# Reading a minibinder's interface with a peptidoglycan-binding domain protein

The surface our binder covers has two parts: a helical face rich in arginine and glutamine, and a stretch of strand and loop offering hydrophobic side chains and exposed backbone. It belongs to a peptidoglycan-binding domain-containing protein from Rhodobacterales. Nothing here is measured in a lab: every structure and outcome is a computed prediction.

The target: MPPQIRHLAGLLRRPLLRSSVILLTFAALSACTPASAPDTGADAHSRPAAPPGAAPDSCWDRHVSPAIIETVTVQVLAEPEQRDAEGKLIRPAVFRTETRQDIVRPRTESWLQITCPVDMTPDFIASLQRALAVRGHYKGSVTGKLDRPTRQAILRYQQRHGLESHILSLDSARRLGLIAIPKS

The starting binder, a helical design of 93 residues: MKKEIKKLKKELDKSYDKMLDMIIDDKELDKKEMDKIAKKIYELMEELLKLGKDVDKEKLENILEDVYNFAKKYPAFTPFEKYYKKVKKLLKK

Predicted complex (target, then binder):
Amino acid sequence: MPPQIRHLAGLLRRPLLRSSVILLTFAALSACTPASAPDTGADAHSRPAAPPGAAPDSCWDRHVSPAIIETVTVQVLAEPEQRDAEGKLIRPAVFRTETRQDIVRPRTESWLQITCPVDMTPDFIASLQRALAVRGHYKGSVTGKLDRPTRQAILRYQQRHGLESHILSLDSARRLGLIAIPKS
Amino acid sequence: MKKEIKKLKKELDKSYDKMLDMIIDDKELDKKEMDKIAKKIYELMEELLKLGKDVDKEKLENILEDVYNFAKKYPAFTPFEKYYKKVKKLLKK
Repeated sequence: MPPQIRHLAGLLRRPLLRSSVILLTFAALSACTPASAPDTGADAHSRPAAPPGAAPDSCWDRHVSPAIIETVTVQVLAEPEQRDAEGKLIRPAVFRTETRQDIVRPRTESWLQITCPVDMTPDFIASLQRALAVRGHYKGSVTGKLDRPTRQAILRYQQRHGLESHILSLDSARRLGLIAIPKS
Repeated sequence: MKKEIKKLKKELDKSYDKMLDMIIDDKELDKKEMDKIAKKIYELMEELLKLGKDVDKEKLENILEDVYNFAKKYPAFTPFEKYYKKVKKLLKK
């Protein structure tokens, strides 16, 4: 909620020194129809399956940290004060309340090394569910399915290790004893 | 009767699962809604700890830490540190 931060300091930047400023704002109006722009990421089918330099047999997924937004209310000037030629106040400034969404934390994506999908068998997932249940993270029956309760349990486990993700990391699978740790 | 404790545990689990679903659904997270669910979770933990010595303190401590880690991704000081400290103190009794 930033309305109390130096609200007046920005207004004192002497904007009155250029009466021609009014003319410049007129040309920008026609450029505001871009609904079709934007996303060079629209071609998701061309996204690489792994980060550059990944080992050929390694498997990867995207870890997404969702954006966090905040709806705030702000006071905006609706009508400026009006004064007559002698400086007498005719009408005070009128303010209205508007809502605005601020981004508190931006969305991010990063690479997460995972157990390869071919190895995510029903037996593997059943073992995952049992391992998470022993640790108090999973309360459902052992279904062998990567269902929502299982994803919740993965997130609970991984969040303790700094990974805010419901996608099982390879490191977590090793830590849970579901995959052998490589030795020489 | 321990029926009230059982009801509070169920409501706590439901509220915590709802918080996790906000992350799993991969949608923009509304800070007001995050604050609301986190506050409810802390209040339920407080009620449980005040009502009985029969609560699973290890489970409650795990939930406390998970909610705190989730909540501290906010950019500013939040009331969650105040709630966290209060519940943490009750857990140590």

The binder's first helix lies against the helical face, the following loop runs along the strand, and the third helix reaches the target's Arg160 and Glu164. Each mutant is made from, and compared with, the best design so far, the incumbent.

## The loop and the helices around it

If Asp26 to Asn and Asp30 to Phe go into the binder's loop, is the complex more or less stable? Less stable, the prediction says. Asp26 forms a salt bridge with the target's Arg107 and rests against Val64; neutral Asn loses the bridge and only grazes the valine. Phe30 settles on target Ile69, which Asp30 hardly reaches, but that apparently cannot make up the loss.

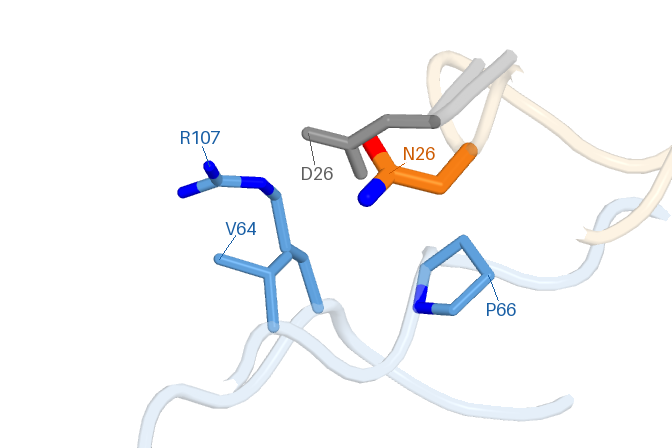
Binder Asp26 to Asn beside target Val64, Pro66 and Arg107, with the old side chain gray, the new one orange and target residues blue. The close-ups each come from a single predicted structure, whose polar contacts are dashed; the text counts only contacts that most of the models share.

Do Asp17 to Lys and Tyr74 to Arg raise, lower or preserve binding? They lower predicted binding sharply, leaving no reliable pose. In the incumbent, first-helix Asp17 pairs with target Arg156, and Tyr74, in a later loop, leans on target Ile68. Added positive charge may suit this arginine-rich surface poorly, though either change could be responsible.

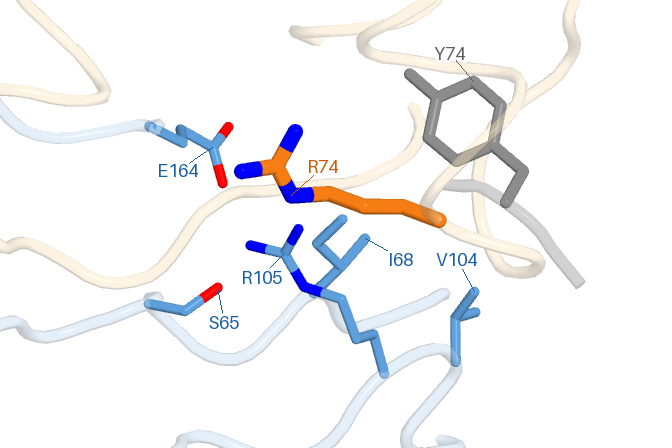
Tyr74 to Arg, overlaid on the incumbent's pose, near target Ile68, Arg105 and Glu164.

Would Leu20 to Ile with Lys73 to Asp hurt how the binder sticks? Yes, it is predicted to hurt badly. On the first helix, Leu20 touches target Gln152, Leu155 and Arg156; Ile, branching nearer the backbone, misses the arginine. On the third, Asp73 gives up lysine's salt bridge with target Glu164 and sets acid near acid. Both losses may count.

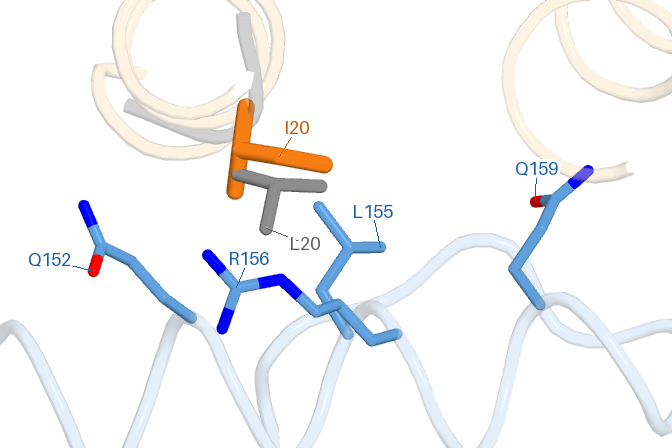
Leu20 to Ile among target Gln152, Leu155, Arg156 and Gln159.

How would you class Ile24 to Trp with Phe70 to Lys: affinity-enhancing, reducing or neutral? Strongly reducing, as computed, and the binder cannot be placed with confidence. First-helix Ile24 nestles among target Arg151, Gln152 and His166, a site that may be particular about shape. Third-helix Phe70 only brushes the target, but replacing its ring with a charge could unsettle the binder itself.

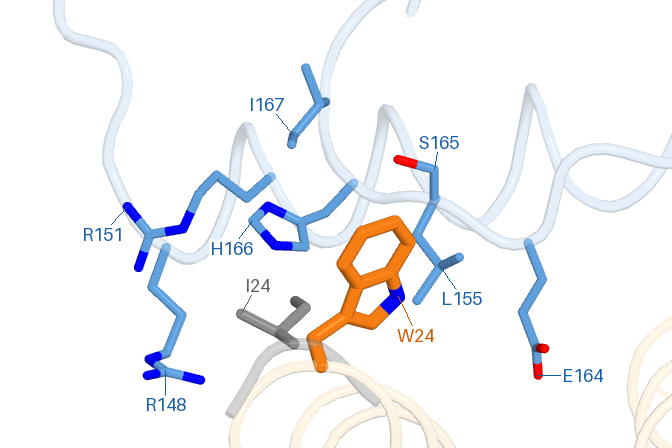
Ile24 to Trp, overlaid on the incumbent's pose, near target Arg151, Leu155 and His166.

Do Ile23 to Val and Leu29 to Ile make the binder stickier? Yes, it is predicted to be stickier, and this mutant becomes the incumbent. The smaller Val23, on the first helix, keeps target Leu155 and lets go of Glu164. In the loop, Ile29 does what leucine does, covering target Pro66 and Ile68 while its backbone hydrogen-bonds to Ala67 and Ile69. Such similar contacts do not readily explain the gain.

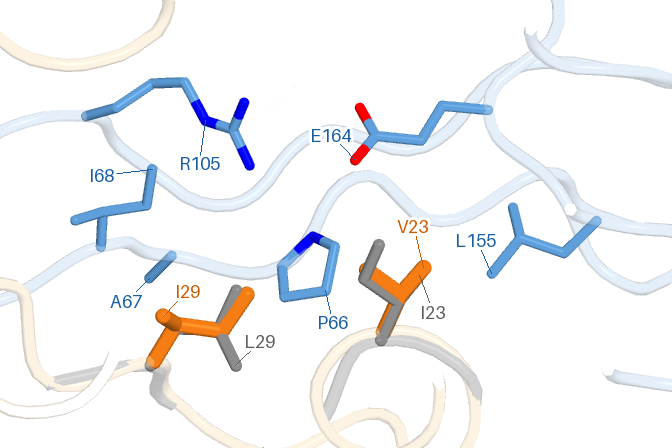
Leu29 to Ile and Ile23 to Val, with target Pro66, Ile68, Leu155 and Glu164.

## The helical face and the strand edge

With Asp21 to Ser and Lys31 to Met, does the complex gain or lose stability? The modelled complex loses a great deal, and its arrangement becomes uncertain. First-helix Asp21 makes a salt bridge to target Arg148 and a hydrogen bond to Gln152, a double job that short, neutral serine is unlikely to manage. Lys31, on the second helix, lies against target Glu70 and bonds to Ile69 backbone to backbone. Methionine could keep that bond but lacks the charge.

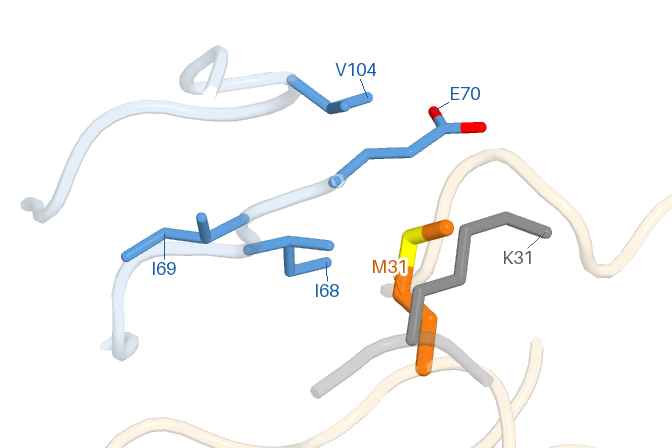
Lys31 to Met beside target Ile68, Ile69 and Glu70.

Does binding rise, fall or hold with Ile24 to Leu and Phe70 to Tyr? Predicted binding falls steeply, with no trustworthy pose to inspect. The incumbent's Ile24 now touches target Leu155 as well as its earlier partners, and Phe70 lies on target Gln159 and Glu164. The changes merely move a methyl group and add a hydroxyl, which suggests that at least one site needs a close fit.

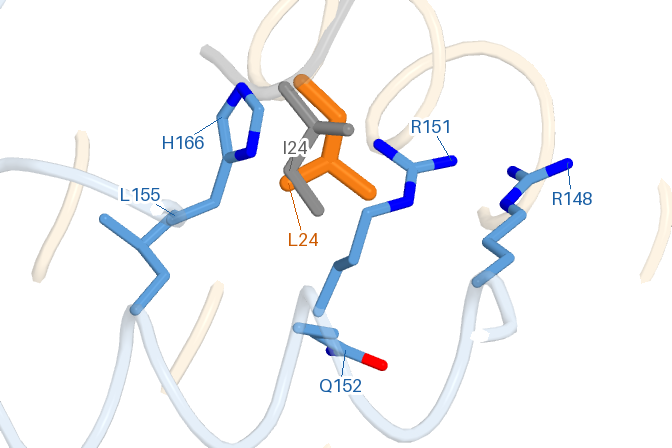
Ile24 to Leu among target Arg151, Gln152, Leu155 and His166.

Would Tyr74 to Arg and Pro75 to Gly weaken the binder's hold? Yes, the expected hold is far weaker. Arg74 trades tyrosine's contact with target Ile68 for a salt bridge to Glu164, but also approaches the positive Arg105. Neither residue at position 75, in the fourth helix, touches the target steadily, so any cost of glycine may come from a looser backbone.

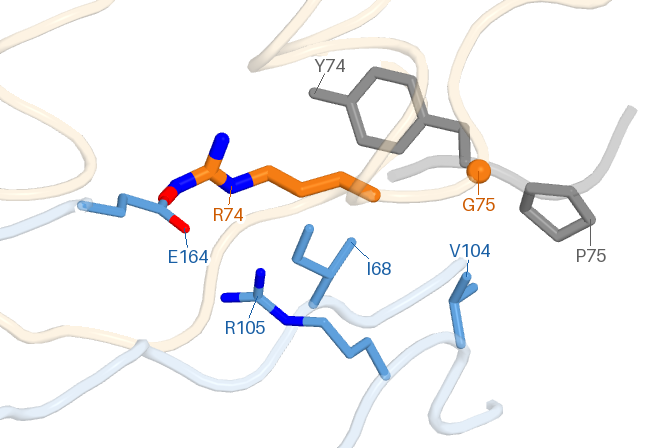
Tyr74 to Arg and Pro75 to Gly near target Ile68, Val104, Arg105 and Glu164.

Is Asp21 to His with Lys73 to Met enhancing, reducing or neutral for affinity? Greatly reducing, by prediction, and no dependable pose emerges. Histidine removes the negative charge facing target Arg148, while methionine removes the positive one lying against target Glu164. Both mutants that replace Asp21 have fared badly, which points to that aspartate without isolating it.

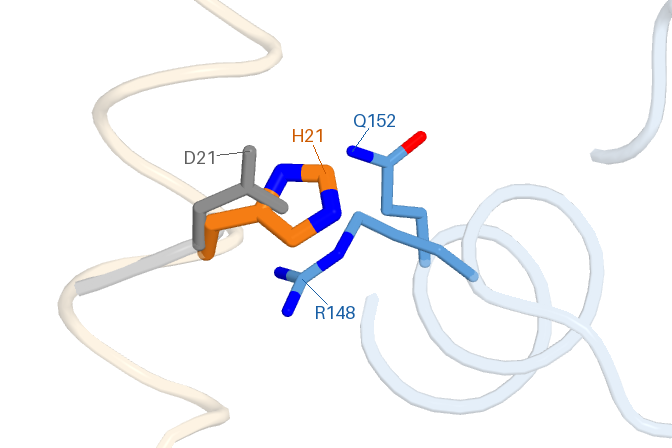
Asp21 to His, overlaid on the incumbent's pose, beside target Arg148 and Gln152.

## Around the target's Arg156 and Glu164

Is the binder stickier with Lys9 to Phe and Asp17 to Asn? Yes, as modelled, and both changes pass into the new incumbent. Position 9, early in the first helix, has no lasting target contact either way. Asn17 stays against target Gln152 and exchanges the salt bridge to Arg156 for a hydrogen bond. The contacts offer no clear reason for the improvement, but they show that this bridge is dispensable.

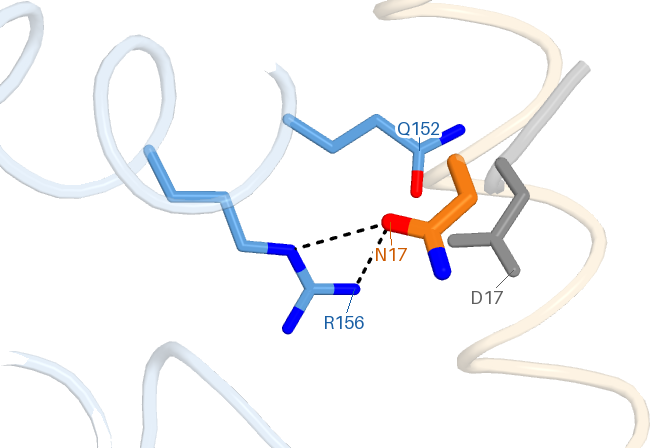
Asp17 to Asn beside target Gln152 and Arg156.

If we put in Tyr42 to Lys and Tyr74 to Asn, is the complex more or less stable? Much less stable, by computation. In this incumbent, Tyr74 spreads across target Ile68, Arg105 and Glu164, and the small Asn holds none of them. Position 42, on the second helix, makes no steady contact before or after, yet lysine there might disturb the binder's fold. We cannot assign the loss to position 74 alone.

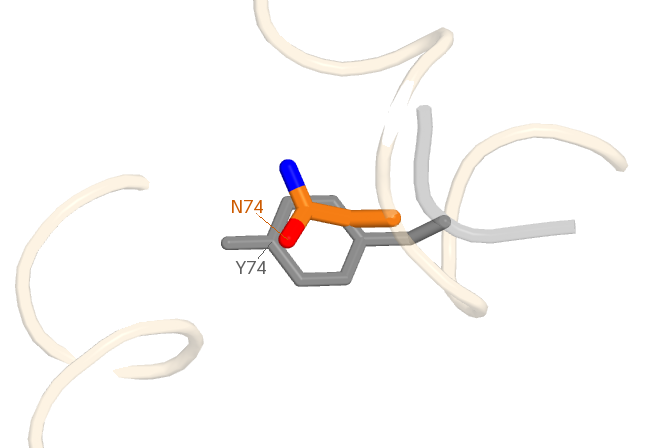
Tyr74 to Asn, with the incumbent overlaid on the mutant's pose and no target residue near enough to draw.

Do Tyr16 to Arg and Lys73 to Asn raise binding, lower it or leave it alone? They are predicted to lower it greatly. First-helix Tyr16 rests on target Arg156 and hydrogen-bonds to Gln159, while Lys73 lies on target Glu164. The mutant has no convincing pose, so we cannot see what replaces these contacts. Perhaps altering supports on two helices at once is too much.

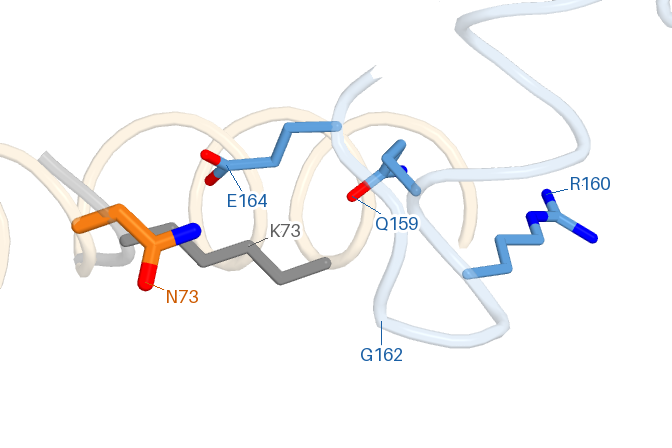
Lys73 to Asn, overlaid on the incumbent's pose, near target Gln159, Arg160 and Glu164.

Would Asn17 to Asp with Asp26 to Gly hurt binding? Yes, the predicted harm is large. Asp17 recovers its salt bridge with target Arg156, but Gly26 abandons target Arg107 and Val64 and probably loosens the loop. Earlier incumbents tolerate Asp17, and the other mutant lacking Asp26 also loses ground, so suspicion falls mainly on the glycine.

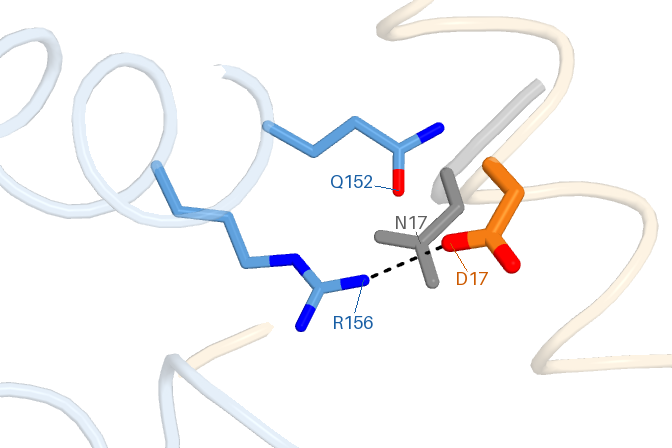
Asn17 to Asp beside target Gln152 and Arg156.

Where do Glu28 to Pro and Lys73 to Asn belong: affinity-enhancing, reducing or neutral? About neutral in the prediction, so the incumbent stays. Pro28, in the loop, touches target Ile69 as glutamate does. Asn73 remains against target Glu164 and adds a hydrogen bond to it. Both partners are retained, which may be why little changes, and we learn that Asn73 is not harmful in every setting.

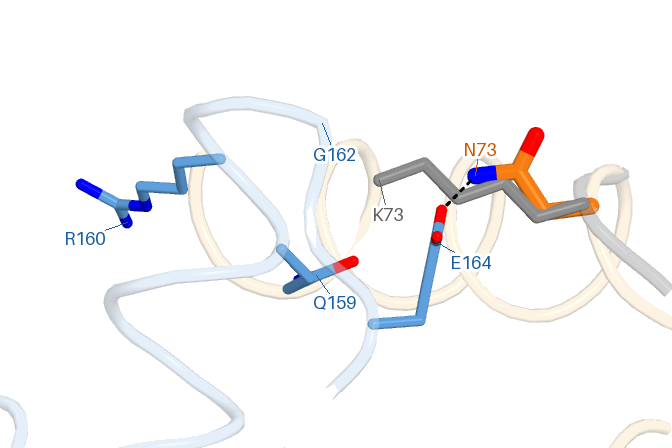
Lys73 to Asn near target Gln159, Arg160 and Glu164.

Do Tyr16 to Asp and Tyr74 to Asn make the binder stickier? No, it is predicted to be about equally sticky, and neither change is kept. Asn74 again loses tyrosine's contacts, while Asp16 replaces a ring resting on target Arg156 with a salt bridge to it. A gain may be offsetting a loss, or Tyr74 may matter less than its contacts suggest.

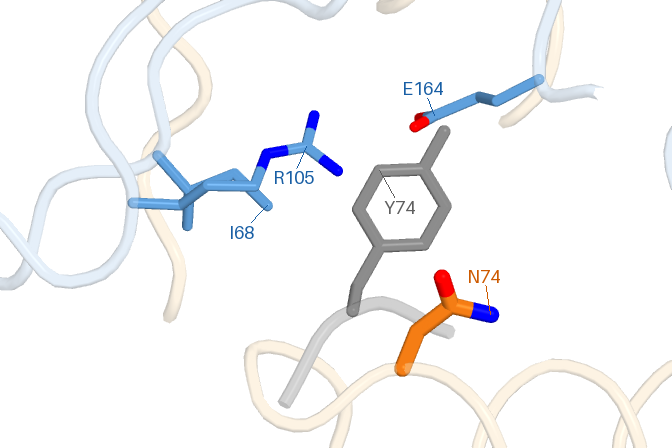
Tyr74 to Asn with target Ile68, Arg105 and Glu164.

With Asp13 to Glu and Tyr16 to Arg, is the complex more or less stable? More stable, as computed, and this mutant takes over as incumbent. First-helix Asp13 only skims target Lys139 and Arg156, and Glu13 finds no steady partner. Arg16 loses tyrosine's hydrogen bond to target Gln159 and sits near the like-charged Arg156, so the local contacts do not explain the gain. Elsewhere, binder Leu20, Val23 and Met34 pick up target Gln152, Glu164 and Ile68 respectively, hinting at better seating overall. Recall that Arg16 fares badly alongside Asn73: the accompanying change matters.

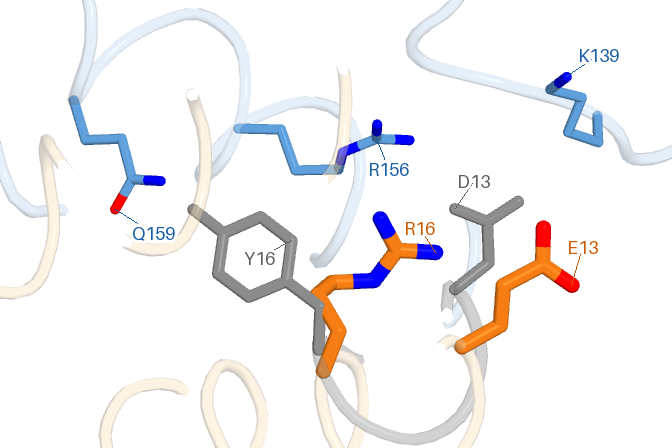
Tyr16 to Arg and Asp13 to Glu near target Lys139, Arg156 and Gln159.

## The whole interface

That last incumbent is the best design overall, and its predicted binding is far better than the starting design's, with a confidently modelled interface. It carries Lys9 to Phe, Asp13 to Glu, Tyr16 to Arg, Asp17 to Asn, Ile23 to Val and Leu29 to Ile.

Its sequence: MKKEIKKLFKELEKSRNKMLDMVIDDKEIDKKEMDKIAKKIYELMEELLKLGKDVDKEKLENILEDVYNFAKKYPAFTPFEKYYKKVKKLLKK

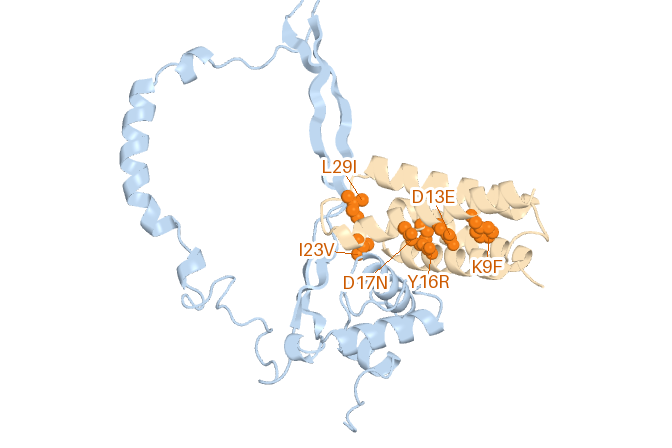
The final complex, with the target pale blue, the binder pale orange and side chains that differ from the start as orange spheres.

So what does this target want? Since the changes all come in pairs, each preference is an inference. On the helical face, the predictions favor aliphatic side chains, the binder's Leu20, Val23 and Ile24, gathered around target Leu155. Beside them they favor well-placed acids: binder Asp21 and Asp25 at target Arg148, and binder Asp26 at target Arg107. Binder Asp66 meets target Arg156 and Arg160, although, like Asp25, it is never varied. Not every position near an arginine needs an acid, as the binder's Arg16 and Asn17 show.

Along the strand, the favored design pairs the backbone of binder residues 29 and 31 with the target's, and covers target Pro66 and Ile68 with Ile29. Near target Glu164, the predictions lean toward binder Phe70, Lys73 and Tyr74, though Asn is tolerated at 73 or 74 in some combinations.

They argue against removing the charge from Asp21 or Asp26, putting Asp or Met at 73, and putting Arg at 74. They also counsel caution in reshaping Leu20 or Ile24, where even a swap between isomers appears in mutants predicted to bind far worse.